# Fitting an antibody Fv to a DUF3795 domain-containing protein

An arginine in a loop just past a helix is the most distinctive residue of this site on the target, a DUF3795 domain-containing protein. The starting antibody Fv surrounds it with acidic and aromatic side chains. All structures and binding effects here come from computation, and none is an experimental finding.

Target sequence: MKQLIACCGLDCESCDARIATVNNDNQLREETARKWSVLNNAPITSEMINCLGCRTEGVKTVYCSNMCEIRKCVLEKRFNTCGDCKELDNCQIVAPIFQHAPNAKENLRSLKTT

Starting Fv: VH: QVQLQQSGGGLVQPGGSMKIFCAASGFTITDFFMDWVRQSPEKGLEWVAEILPKSFSYETYYAESVKGRFTITRDDSKSRMSLQMNSLRAEDTGIYYCSGSEKYEEYWGQGTTVTVSS VL: DIQLTQTPLSLPVSLGDQASISCRSSQSLVRGNLPSSLHWYLQKPGQSPKLLIYKVSDRASGVPDRFSGSGSGTDFTLKISSVEAEDLGVYFCSQRKDSPTFGGGTKLEIK

Co-folded model of the target and the binder:
Amino acid sequence: MKQLIACCGLDCESCDARIATVNNDNQLREETARKWSVLNNAPITSEMINCLGCRTEGVKTVYCSNMCEIRKCVLEKRFNTCGDCKELDNCQIVAPIFQHAPNAKENLRSLKTT
Amino acid sequence: QVQLQQSGGGLVQPGGSMKIFCAASGFTITDFFMDWVRQSPEKGLEWVAEILPKSFSYETYYAESVKGRFTITRDDSKSRMSLQMNSLRAEDTGIYYCSGSEKYEEYWGQGTTVTVSS
Amino acid sequence: DIQLTQTPLSLPVSLGDQASISCRSSQSLVRGNLPSSLHWYLQKPGQSPKLLIYKVSDRASGVPDRFSGSGSGTDFTLKISSVEAEDLGVYFCSQRKDSPTFGGGTKLEIK
Repeated sequence: MKQLIACCGLDCESCDARIATVNNDNQLREETARKWSVLNNAPITSEMINCLGCRTEGVKTVYCSNMCEIRKCVLEKRFNTCGDCKELDNCQIVAPIFQHAPNAKENLRSLKTT
Repeated sequence: QVQLQQSGGGLVQPGGSMKIFCAASGFTITDFFMDWVRQSPEKGLEWVAEILPKSFSYETYYAESVKGRFTITRDDSKSRMSLQMNSLRAEDTGIYYCSGSEKYEEYWGQGTTVTVSS
Repeated sequence: DIQLTQTPLSLPVSLGDQASISCRSSQSLVRGNLPSSLHWYLQKPGQSPKLLIYKVSDRASGVPDRFSGSGSGTDFTLKISSVEAEDLGVYFCSQRKDSPTFGGGTKLEIK
């Protein structure tokens, strides 16, 4: 679904945090929390793994709701995603996402065709 | 051609209620962020409320001064937005503008006056 | 909330003069290497505000070259290189980095 592509282009449909939330899968929450704790060098608990998607109404992780500079920027500029931004190829805010998840930029381009 | 046309407004007593409207012609509001901004001599221009487009599930945001008293809604099939104002106070008096924006485009309505007075 | 302070409050000019209006924010409007969400509006008598400059320096459609914006961080400036009669009115700066706020306005008027 187009609403399951995040503002930065990440695919929320395949995101373990969203899948765990939708299915109320506490085992997946625990696995995701351990994985994200290592990746982010931070104590992330299974209780923090709740997210219905970046561009949907409902619960989001604490980072996404309060701290994500990408989502803030998109809303600030009245865009739907970073794909609407003229600065996309030179943006220091979103560039780390494209380095981590190369398909994210292509996901943003696919939204512009409709 | 392309415009936001406002309606409603007028005189209301403190504690009363009023609903004001904003309708688009010449375009559809489906992808637009829609806002209310009011203007008074005492406070100048003051953002009041915003309702996000369908792609953000119509999320709403309110200024603290109106939270709990005002409700913004939209009906994209009618290209119309409204603001329900309850428990009105004298400080809510002003000219209310609707605006719609998407990317680099921004449209404003002509304004409607709301007067809260005994 | 981010407060915007405009100076001067009133700016009397003769037609053809250069005009300069200042907007200072209570907090930095920096967001990475992107242009700040600092905008300028003109409100002519009896009309609604109209977007003039967006993202500090980008002119809205139909806005003539005599309008220019500049600035960064907390300090922003709108300049009019040669004032014409149609430029008279009240100028507002606005920010959208956080909950939107507006400056108090600068009235550009004939001396």

Binder residues carry HC (heavy chain) or LC (light chain), and residues without a prefix belong to the target, like that arginine, R78. Numbering is sequential along each chain. Each step is compared with the baseline, the best design so far.

## HC CDR-H3 and the loop around R78

Step 1 combines HC K103->H and HC E106->D. The lysine makes a backbone-to-backbone hydrogen bond with R78, rests against F79 and forms a salt bridge with D84, while the glutamate has no lasting contact. The pair is predicted to impair binding severely, so the baseline stays. No reliable pose emerges, and the cost cannot be assigned to either substitution.

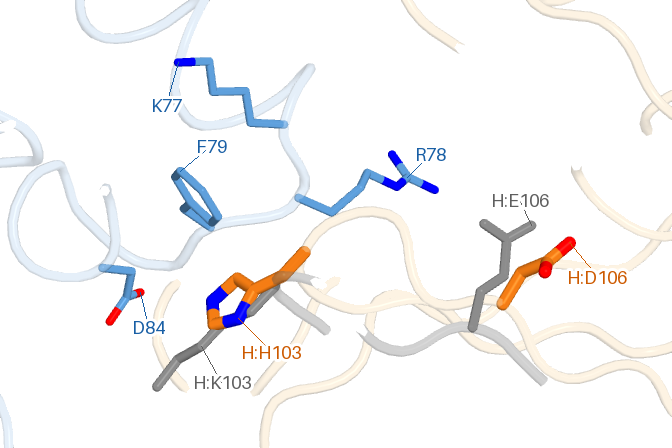
HC K103->H and HC E106->D near target K77, R78, F79 and D84, with old side chains gray, new ones orange and target residues blue. Here and below, any dashes link polar atoms that lie close in one sampled model; only those that persist from model to model count as bonds in the text.

## HC CDR-H2 and its neighbours

In step 2, the substitutions are HC S55->D and HC F56->W. The serine hydrogen-bonds to N80 and, through its backbone, to Q3. The phenylalanine lies against C7, R55, L75 and N80. Together they are predicted to impair binding greatly and are dropped. The model cannot place this variant with confidence, so contacts offer no explanation.

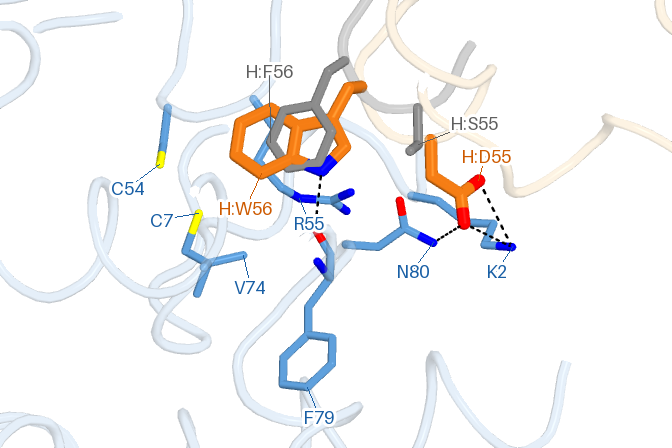
HC S55->D and HC F56->W with target K2, C7, R55, V74, F79 and N80.

Step 3 pairs HC S55->D, at that same serine, with LC S37->N, whose serine hydrogen-bonds to E76 and K77. This is predicted to impair binding, and the baseline holds. Again the pose is uncertain. The aspartate is common to both steps, but each also carries a second change that could be responsible.

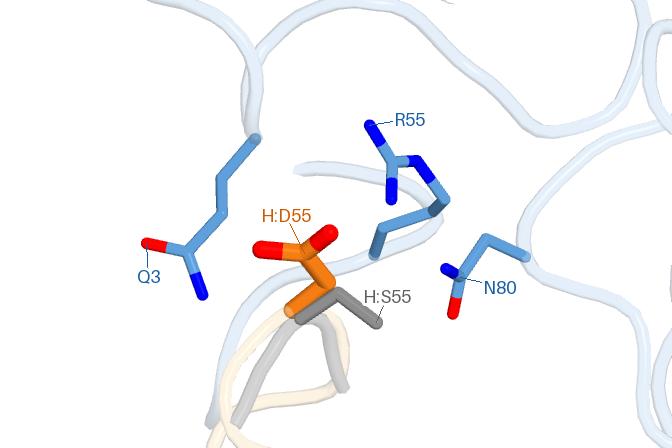
HC S55->D beside target Q3, R55 and N80.

Next, step 4 makes HC F33->L and HC K54->Y. The phenylalanine, in CDR-H1, covers L75, R78 and F79, whereas the lysine only grazes Q3. The variant is predicted to impair binding sharply and is set aside. There is no dependable pose to inspect, though leucine may be a poor substitute for a flat ring against arginine and phenylalanine.

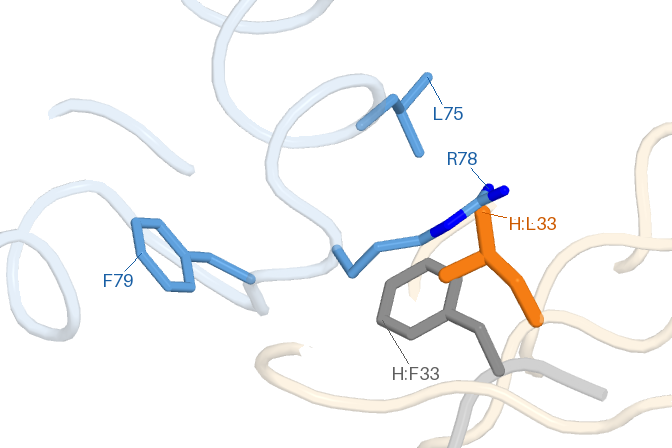
HC F33->L facing target L75, R78 and F79.

Step 5 tries HC F56->W with HC E102->K. The phenylalanine sits on C7, R55, L75 and N80, and the glutamate just brushes R78. This combination is predicted to improve binding and becomes the baseline.

The tryptophan keeps those neighbours, reaches R71 and V74, and hydrogen-bonds to the F79 backbone. The new lysine makes no persistent contact. Elsewhere, HC E106 pairs with R78 and LC D58 with K86, while HC S101 and HC K103 lose their hydrogen bonds to R78. The larger ring and its NH donor plausibly suit this pocket, although step 2 shows that tryptophan does not guarantee a gain.

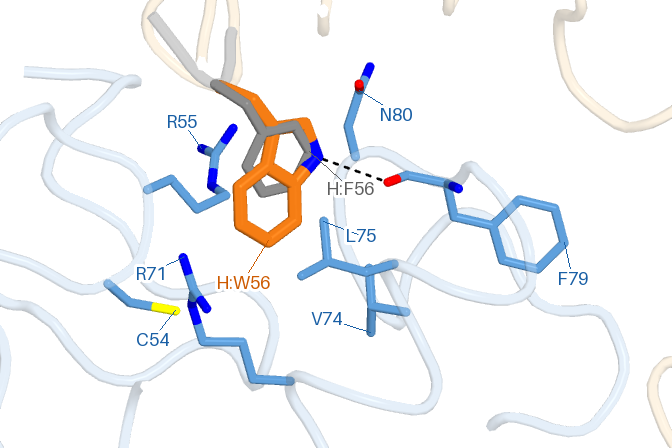
HC F56->W among target C54, R55, R71, V74, L75, F79 and N80.

## The residues flanking R78

Step 6 brings HC F33->Q and HC D35->E. The ring now contacts R78 and F79, and the aspartate forms a salt bridge with R78. These substitutions are predicted to impair binding heavily, and neither is kept. No trustworthy pose results. Both replacements of HC F33 fare badly, which suggests the ring matters, but neither is tested alone.

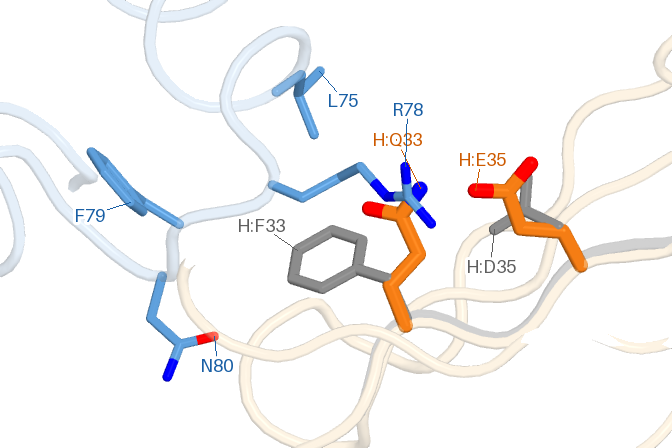
HC F33->Q and HC D35->E, overlaid on the baseline pose, with target L75, R78, F79 and N80.

For step 7, HC K103->H is joined by LC P35->F. The lysine touches F79 and pairs with D84, and the proline scarcely reaches K77. The pair is predicted to improve binding, so both carry forward.

The histidine gives up the D84 salt bridge but hydrogen-bonds to the backbone of K77 and restores the backbone bond with R78. HC S101 also regains its bond to R78. The phenylalanine spreads over C73, E76 and K77, probably burying helix surface that proline leaves open. Since the histidine also appears in step 1, its value may depend on its surroundings.

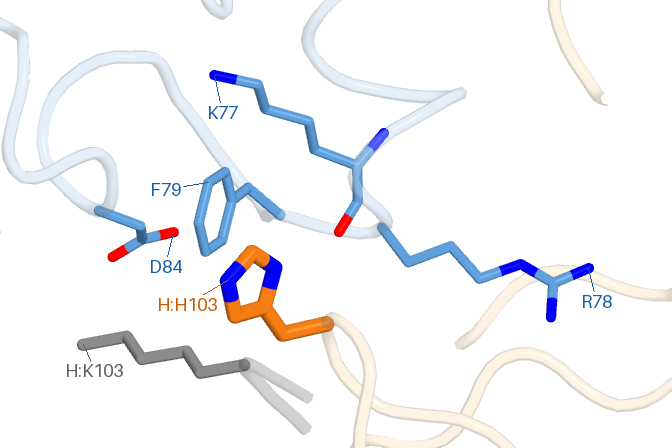
HC K103->H next to target K77, R78, F79 and D84.

## LC CDR-L1 on the helix, HC CDR-H2 on the loops

Step 8 couples HC S55->D with LC R31->F. The serine currently bonds to N80 and, by its backbone, to R55. The arginine forms salt bridges with E69 and E76 and touches C73, but lies close to the like-charged K72. This step is predicted to improve binding and sets the next baseline.

The aspartate keeps the serine's contacts, and the phenylalanine lies across E69, K72, C73 and E76. HC Y61 gains a hydrogen bond to R71, and HC Y104 gains one to E76. Exposed salt bridges are often worth little, so trading them for packing without repulsion from K72 may pay. Steps 2 and 3 evidently do not rule out aspartate here.

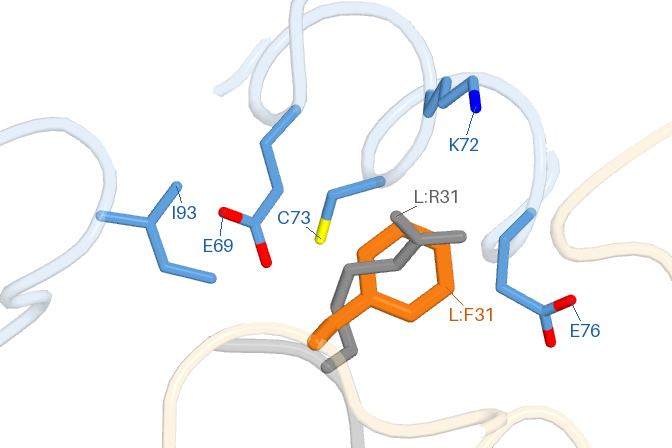
LC R31->F against target E69, K72, C73, E76 and I93.

In step 9, HC D35->E comes with HC S57->D. The aspartate pairs with R78, while the serine bonds to the R55 backbone and touches T56 and E57. The change is predicted to impair binding by a wide margin, leaving the baseline intact. The pose is unresolved. An acid beside E57 could be repelled, and the longer glutamate, also present in step 6, may fit poorly near R78.

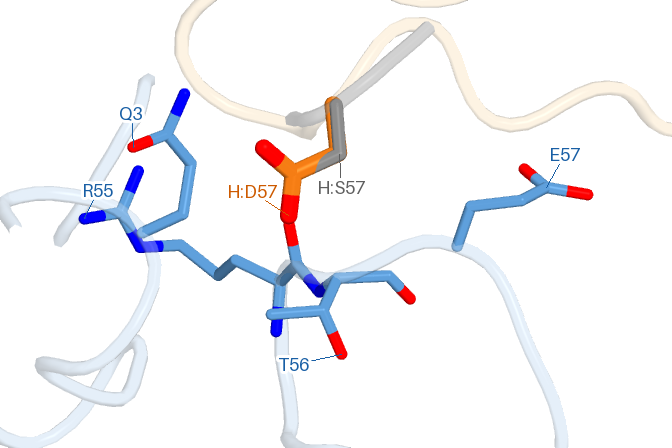
HC S57->D, overlaid on the baseline pose, near target Q3, R55, T56 and E57.

## The pocket by V74 and the CDR-H3 contacts

Step 10 tests HC W56->F and HC S101->T. The tryptophan fills its pocket and bonds to the F79 backbone, and the serine hydrogen-bonds to R78. This variant is predicted to impair binding strongly and is discarded. Phenylalanine loses R71, V74 and the backbone bond, while threonine merely leans on R78. The smaller ring is a likely cause, given step 5, though both hydrogen bonds disappear together.

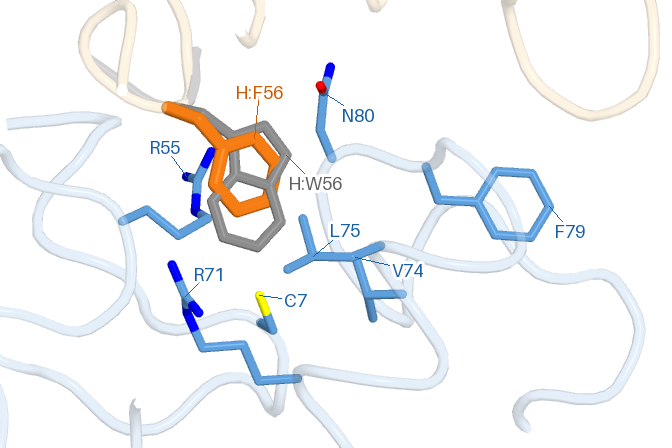
HC W56->F with target C7, R55, R71, V74, L75, F79 and N80.

Step 11 applies HC W56->F at the same pocket along with HC H103->K, whose histidine holds the K77 and R78 backbone and touches F79. Restoring these starting residues is predicted to impair binding drastically, so the baseline stands. No convincing pose is found, but the result fits a preference for tryptophan in this setting.

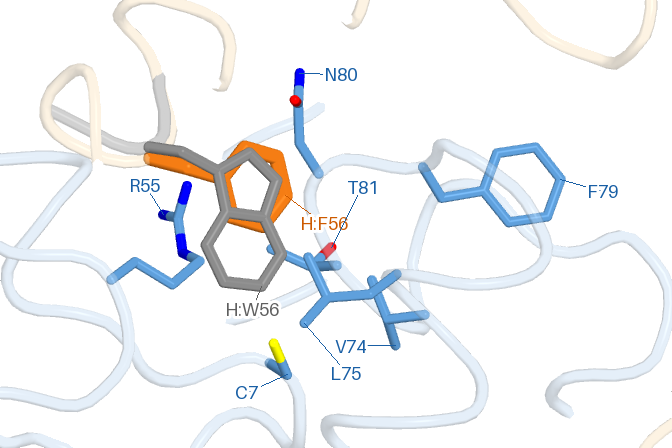
HC W56->F, overlaid on the baseline pose, with target C7, R55, V74, L75, F79, N80 and T81.

Step 12 combines HC S101->T, at the serine bonded to R78, with LC L34->D, at a leucine resting on I93. The two are predicted to improve binding and enter the baseline.

Threonine packs against R78, the aspartate has no stable contact, and HC D35 loses its salt bridge. The contacts do not explain this gain. Threonine is at least tolerated, which points further toward the lost tryptophan in step 10.

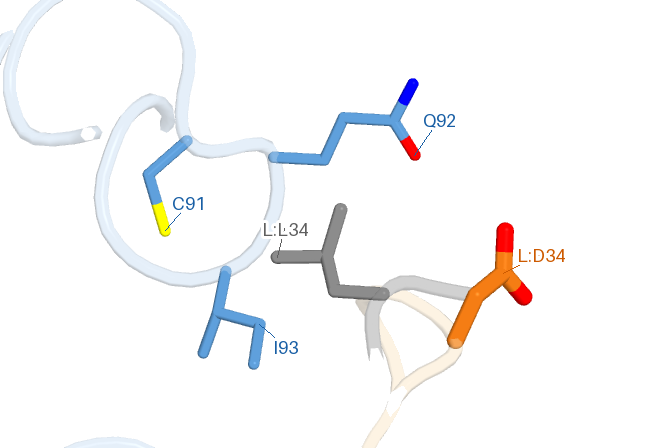
LC L34->D near target C91, Q92 and I93.

## The rim near Q3 and K72

In step 13, the substitutions are HC D55->S and LC F31->R. The aspartate now pairs with K2 as well as bonding to R55 and N80, and the ring covers E69, K72, C73 and E76. Undoing step 8 is predicted to impair binding substantially, and the reversal is not kept. Arginine recovers its salt bridges, but the K2 pairing and the HC Y61 bond to R71 vanish. This supports the aspartate and phenylalanine as a pair without separating their contributions.

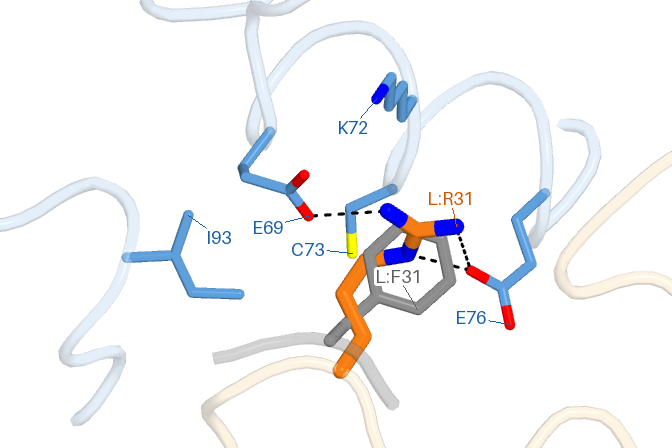
LC F31->R beside target E69, K72, C73, E76 and I93.

Step 14 makes HC K54->I and LC D98->M. The lysine bonds to Q3 through its backbone, and the aspartate forms a salt bridge with K72. Binding is predicted to stay about the same, so the baseline is retained. Isoleucine preserves the backbone bond, while methionine hardly meets K72. That salt bridge seems dispensable, unless the two effects cancel.

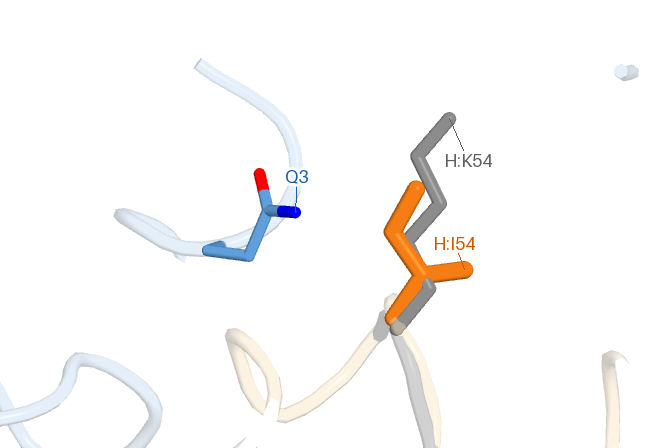
HC K54->I next to target Q3.

## What this target wants

The best design is the one from step 12, which is predicted to improve binding greatly over the start and has a confidently modelled interface. It carries HC S55->D, HC F56->W, HC S101->T, HC E102->K, HC K103->H, LC R31->F, LC L34->D and LC P35->F.

Final Fv: VH: QVQLQQSGGGLVQPGGSMKIFCAASGFTITDFFMDWVRQSPEKGLEWVAEILPKDWSYETYYAESVKGRFTITRDDSKSRMSLQMNSLRAEDTGIYYCSGTKHYEEYWGQGTTVTVSS VL: DIQLTQTPLSLPVSLGDQASISCRSSQSLVFGNDFSSLHWYLQKPGQSPKLLIYKVSDRASGVPDRFSGSGSGTDFTLKISSVEAEDLGVYFCSQRKDSPTFGGGTKLEIK

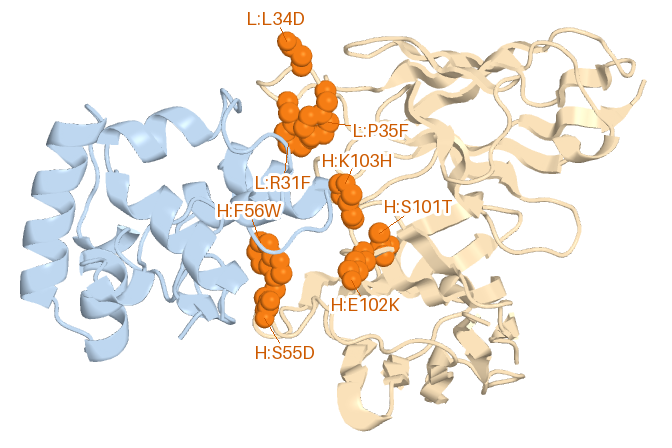
The final complex, with the target pale blue, the binder pale orange and side chains that differ from the start as orange spheres.

The predictions favor aromatic packing supported by well-placed polar groups. Tryptophan at HC 56 has the most consistent support, filling the pocket by V74 and L75 and bonding to the F79 backbone. Around R78, they favor the ring of HC F33, the charge of HC E50 and backbone bonding from HC H103. On the helix, LC F31 and LC F35 cover the surface, while LC S37, LC H39 and LC R96 bond to E76. HC D55 meets K2 and N80, and HC E59 pairs with K60 and R71.

The modelled results argue against shrinking HC W56, replacing HC F33, lengthening HC D35, putting an acid at HC 57 or returning arginine to LC 31. Every substitution is tested with a partner, and several appear in both gains and losses, so these preferences are best read as combinations.